The target is AcpK, a bacterial acyl carrier protein of polyketide biosynthesis.

Target sequence: MTVDDIRSLIEQAVRQVVPGIGERRIDASDSLEALGADSMDRADIVMDVLAGMQLRVPLVETFGPRDIGELATRLHALSGQSAQRRG

Starting binder sequence: SEVEEIVEEAIELIREAGSQEESEKIGALGLELVKKAGASPEEVEEVKEILRKALREAKAVREAQ

Every structure and binding outcome here is computed from models of the binder with its target, and none is measured.

## Variant 1: position 23

Is this binder improved by S23->A? It appears so: predicted binding rises. Neither serine nor alanine at this spot in the binder's second helix keeps in contact with the target, so the interface offers no explanation. Alanine may simply stabilize the helix. This variant becomes the baseline.

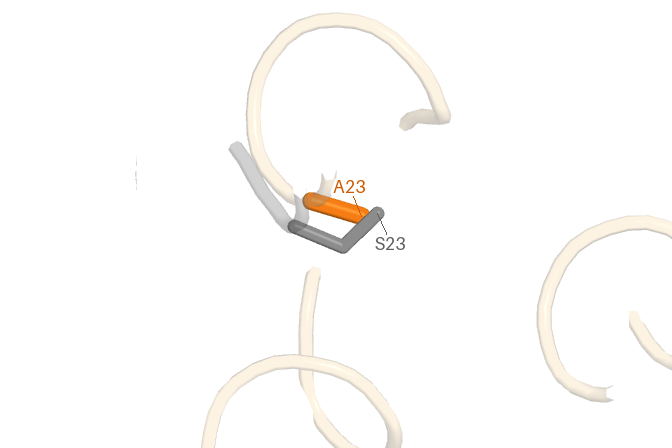
S23->A, with no target residue near enough to draw; close-ups show old side chains in gray, new ones in orange and target residues in blue. Throughout, dashed lines are the polar contacts of just the one model drawn; some don't hold up in repeat predictions, and the text doesn't count them.

## Variant 2: positions 24, 27 and 48

How does binding shift, if at all, with E24->F/G27->M/K48->R? It is predicted to fall sharply, and the binder can no longer be placed reliably. In the baseline, E24 rests on the target's S39 and G27 grazes its M40, while K48, in the third helix, forms salt bridges with the target's D41 and D44. Arginine keeps that charge, but all the new side chains are larger, so crowding is plausible. The baseline stays.

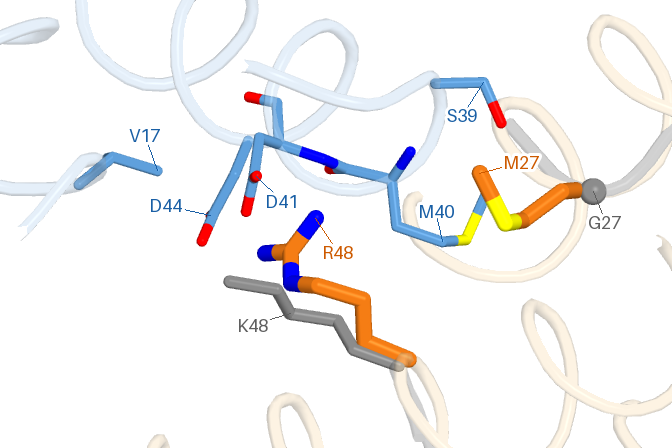
K48->R and G27->M, overlaid on the baseline pose, near target S39, M40, D41 and D44.

## Variant 3: positions 24, 31 and 52

Does E24->V/L31->N/R52->N make the binder less effective? Yes, far less in the prediction, which finds no dependable arrangement. The baseline's L31 lies against the target's M47, and its R52 pairs with the target's D38 and D41. Asparagine offers neither leucine's greasy surface nor arginine's charge, though the change at 24 may also contribute.

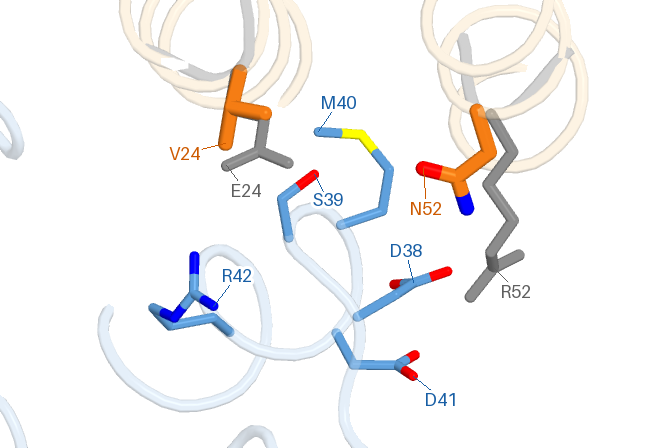
R52->N and E24->V, overlaid on the baseline pose, near target D38, S39, D41 and R42.

## Variant 4: positions 48 and 52

Does K48->I/R52->K leave binding unchanged? No, predicted binding drops steeply and the docking becomes uncertain. Both original binder residues lean on the target's M40 while pairing with nearby aspartates. Isoleucine cannot form a salt bridge, and lysine, although positive, has less reach than arginine. Either could matter.

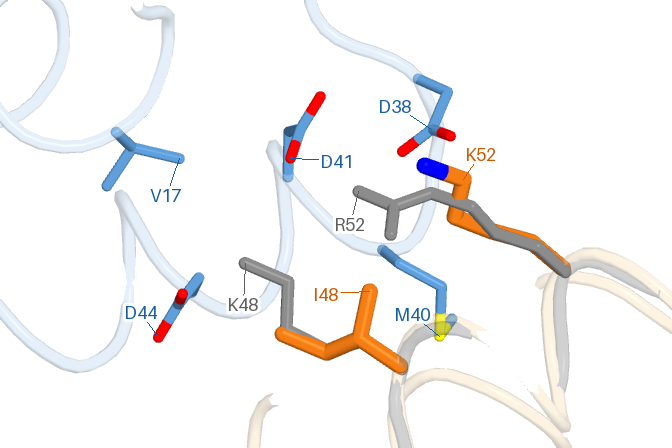
R52->K and K48->I, overlaid on the baseline pose, near target D38, M40, D41 and D44.

## Variant 5: positions 32 and 48

Does E32->V/K48->N improve the binder? It appears not; modeled binding is much worse, with no trustworthy fit. The baseline's E32 touches the target's M47 and L59 and hydrogen-bonds to the L59 backbone. Valine's side chain cannot make that bond, and asparagine at 48 gives up the charge facing the target's D41 and D44.

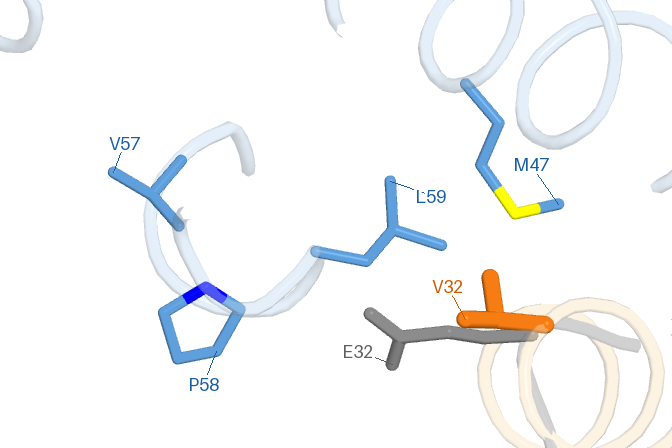
E32->V, overlaid on the baseline pose, near target M47, V57, P58 and L59.

## Variant 6: positions 24 and 32

Which way, if any, does E24->Y/E32->F move binding? Far downward in the prediction, leaving the binder's position in doubt. Rings replace the glutamates beside the target's S39 and L59. Phenylalanine might seem suited to the target's hydrophobic M47 and L59, but it cannot keep the backbone hydrogen bond, and either ring may be too bulky.

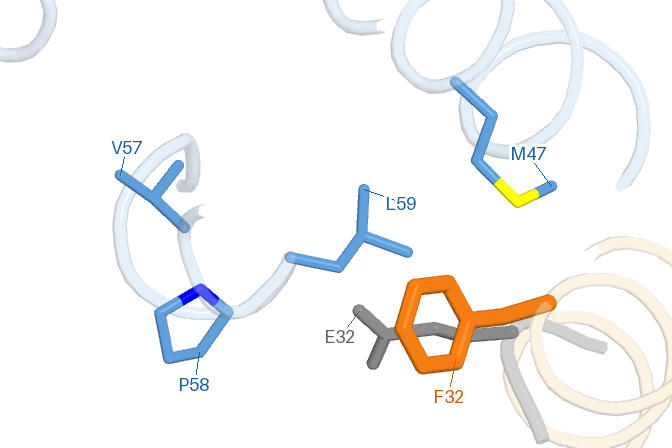
E32->F near target M47, V57, P58 and L59.

## Variant 7: positions 24, 25 and 52

Does E24->T/K25->S/R52->N weaken the binder? Yes, greatly, according to a model that cannot settle on a complex. The baseline's K25 lies against the target's F63, which short serine would struggle to reach. Asparagine at 52 again removes the charge facing the target's D38 and D41, and threonine shortens the side chain by its S39. The effects cannot be separated.

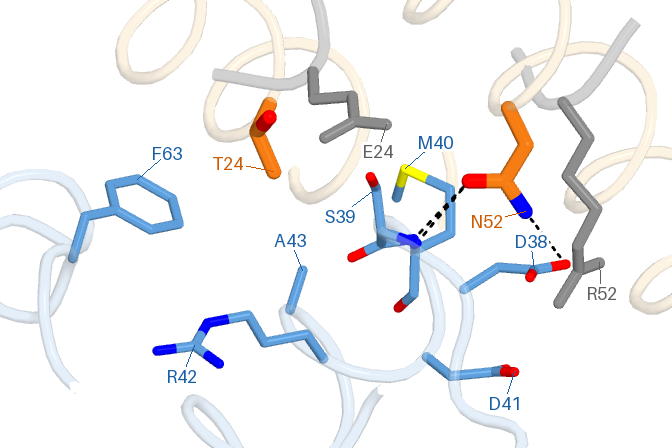
R52->N and E24->T near target D38, S39, D41 and R42.

## Variant 8: positions 28, 30 and 35

Is binding the same after A28->M/G30->A/K35->R? No, it is predicted to go up. The binder's A28 reached only the target's F63, whereas M28 also meets its S39, R42 and A43, suggesting that flexible methionine fills spare room. R35 keeps lysine's contact with the target's M47 and salt bridges to its D44 and D48. A30 makes no lasting contact but may firm up the helix.

Elsewhere, the binder's E24 gains a salt bridge to the target's R42, while K48 loses its bridge to target D41 and R52 its packing on target D38. The swaps share the credit, and all enter the new baseline.

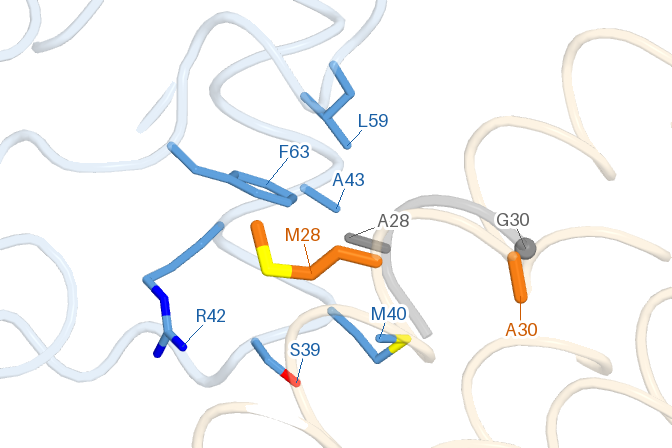
A28->M and G30->A near target S39, R42, A43 and F63.

## Variant 9: positions 24, 31 and 32

Is the binder better for E24->A/L31->I/E32->Q? It appears not; predicted binding worsens greatly. A24 only brushes the target and loses the salt bridge to its R42. I31 sits against the target's M40 and A43 instead of M47. Q32 retains the packing but loses the bond to the target's L59 backbone, perhaps because glutamine is a weaker acceptor than glutamate. Polar contacts gained by the binder's R35 and K48 do not compensate.

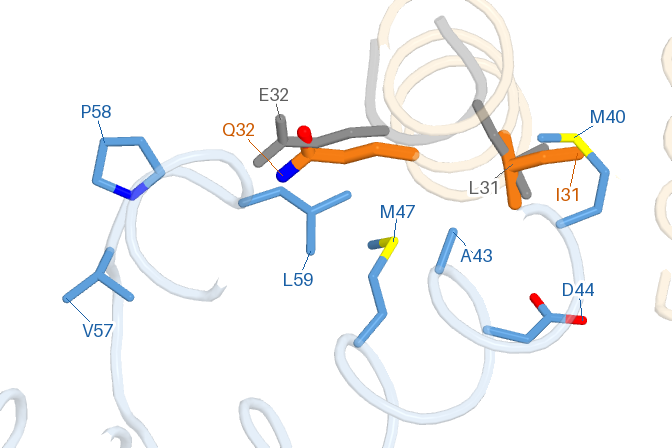
E32->Q and L31->I near target M40, A43, M47 and L59.

## Variant 10: positions 25, 35 and 52

How does binding respond to K25->M/R35->I/R52->A? The computed shift is steeply downward, with no credible placement. Methionine could plausibly still cover the target's F63. The likelier cost is removing the arginines that pair with the target's D44 and D48 at one site and D38 and D41 at the other.

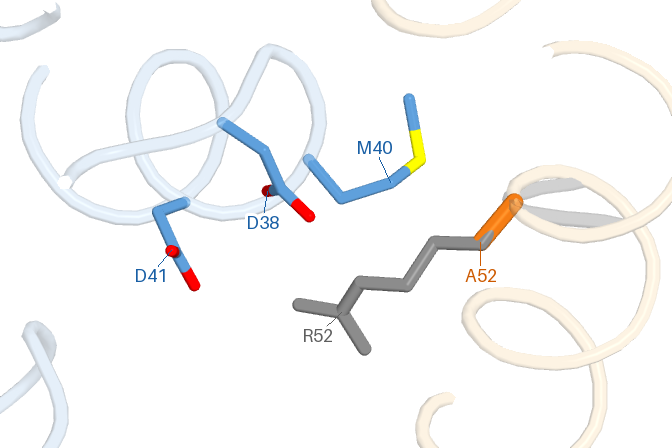
R52->A, overlaid on the baseline pose, near target D38, M40 and D41.

## Variant 11: position 61

Does V61->A make the binder less effective? No, it is predicted to be about equally effective. Neither side chain, late in the binder's third helix, holds a contact with the target. The baseline keeps valine.

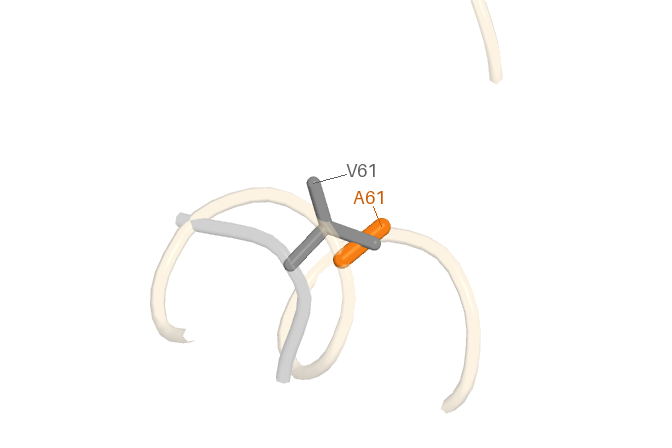
V61->A, with no target residue near enough to draw.

## Variant 12: position 31

Does L31->E leave binding unchanged? No, predicted binding falls a long way. Leucine covers the target's M47, but glutamate finds no stable partner, and the binder's R35 loses its salt bridge to the target's D48. A negative charge probably suits neither the hydrophobic methionine nor the aspartates around it.

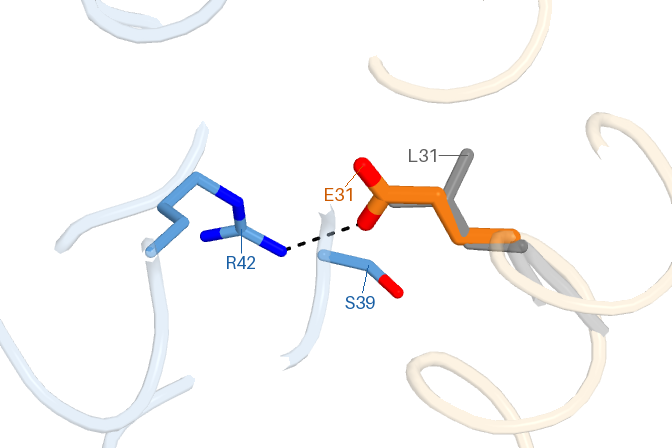
L31->E, with the baseline binder overlaid on the new pose, near target S39 and R42.

## Variant 13: position 28

Is the binder improved by M28->Y? It appears not; modeled binding is far worse. Tyrosine hydrogen-bonds to the target's R42 and reaches its L59, but lets go of its S39. Meanwhile the binder's L29 leaves the target's V60 and F63, and E32 leaves target M47. The rigid ring seems to pry its neighbors away.

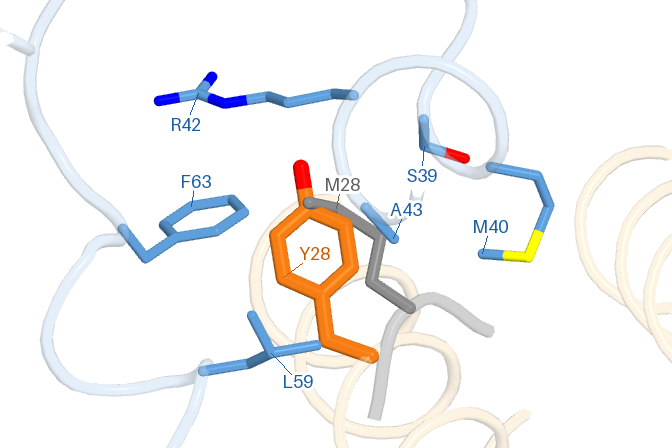
M28->Y near target S39, R42, A43, L59 and F63.

## Variant 14: position 29

Does binding shift with L29->A? Not appreciably, in the prediction. Alanine gives up leucine's packing on the target's V60 and F63, and the binder's R35 loses its bridge to target D48, while E32 picks up target P58. The leucine's contacts appear dispensable, though the baseline retains it.

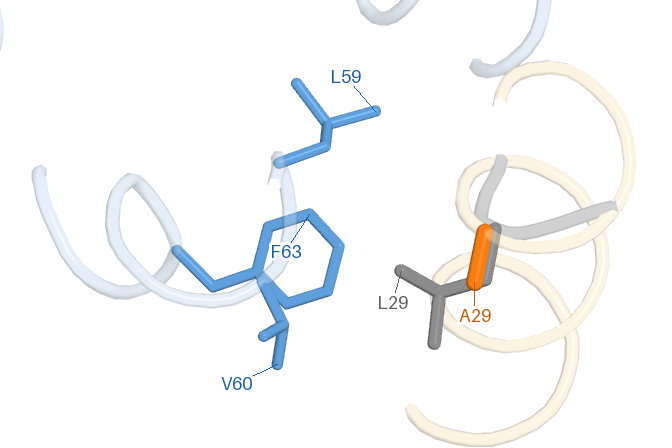
L29->A near target L59, V60 and F63.

## Variant 15: positions 25 and 31

Does K25->L/L31->F weaken the binder? Yes, predicted binding declines. L25 touches the target's F63 as lysine did, but F31 lies against the target's A43 and D44 instead of M47. Despite new contacts from the binder's M28, R35 and K48, the variant fares worse. Leaving M47 is a plausible cause, though L25 is not tested alone.

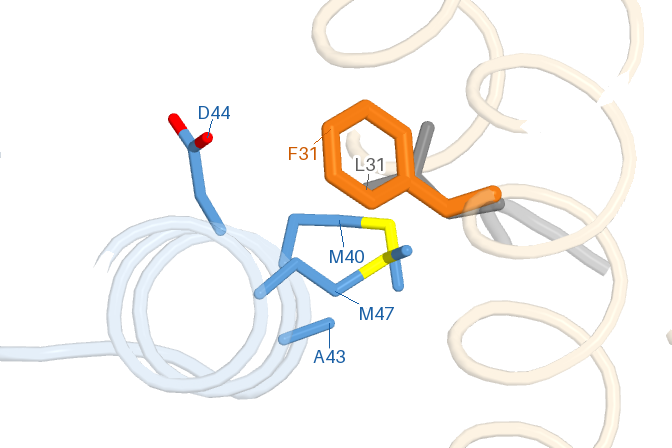
L31->F near target M40, A43, D44 and M47.

## Variant 16: positions 41 and 51

Is binding unaffected by P41->K/L51->F? No, it is predicted to rise. F51 rests on the target's M40 as leucine did, and aromatic rings often pair well with methionine. The binder's position 41 stays clear of the target, though lysine may help by adding positive charge opposite an acidic surface.

The binder's K48 regains its bridge to target D41, R52 packs on target D38 again, and R35 bonds to the target's D44 backbone, while M28 slips off target R42. Neither swap can be credited alone, and both join the baseline.

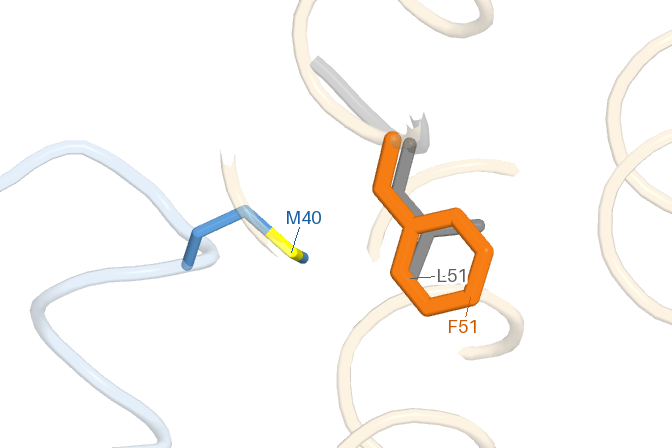
L51->F beside target M40.

## Variant 17: position 48

Does K48->L improve the binder? It appears not; predicted binding collapses and no reliable pose emerges. Leucine could supply hydrophobic surface for the target's M40, but cannot pair with its D41 and D44. This lone swap suggests that lysine's charged tip is central to holding the binder in place.

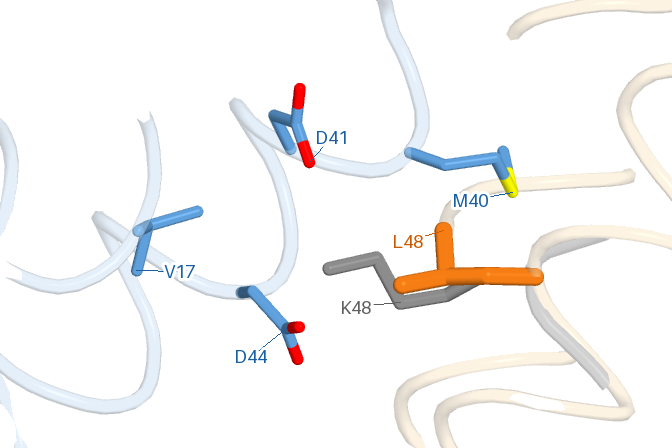
K48->L, overlaid on the baseline pose, near target V17, M40, D41 and D44.

## Variant 18: positions 32, 45 and 52

Where does E32->K/E45->H/R52->I take binding? Far downward in the model, with the binder's placement unresolved. Histidine should ease the repulsion between the binder's E45 and the target's D44. But lysine cannot accept a hydrogen bond from the target's L59 backbone, and isoleucine cannot pair with its D38 and D41. Any benefit at 45 is hidden.

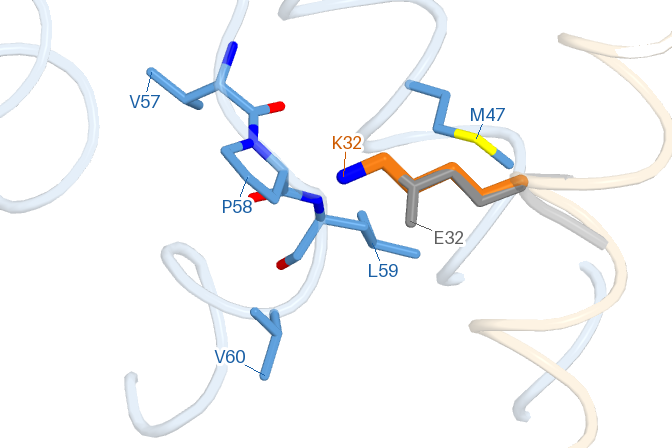
E32->K, overlaid on the baseline pose, near target M47, P58, L59 and V60.

## What the predictions favor

The best design is variant 16, carrying S23->A/A28->M/G30->A/K35->R/P41->K/L51->F. It is predicted to bind far better than the start, with a confidently modeled interface.

Final sequence: SEVEEIVEEAIELIREAGSQEEAEKIGMLALELVRKAGASKEEVEEVKEIFRKALREAKAVREAQ

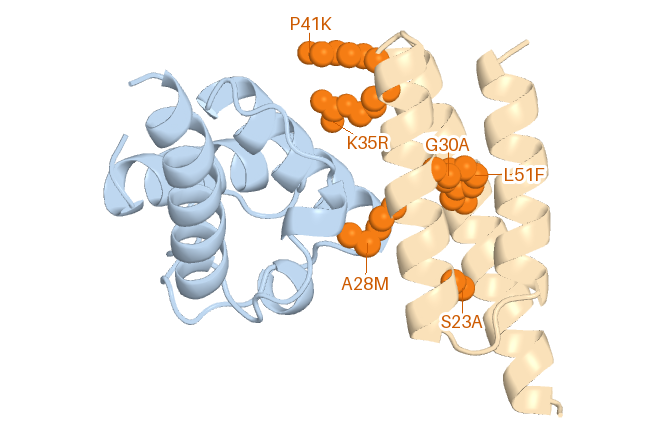
The final complex, with the target pale blue, the binder pale orange and side chains changed from the start as orange spheres.

The predictions favor long, positive side chains at binder positions 35, 48 and 52, facing the target's D38, D41, D44 and D48. The case is clearest for K48, since R35 and R52 are replaced only alongside other swaps. They also favor hydrophobic cover from L31 on the target's M47, F51 on its M40 and flexible M28 between its S39, A43 and F63.

Glutamate appears to suit binder position 24, opposite the target's R42, and position 32, at its L59 backbone, although neither is tested alone. The binder's L29 and V61 tolerate alanine. The models argue against a negative charge at 31, a tyrosine at 28, and removing the positive charges that meet the target's aspartates.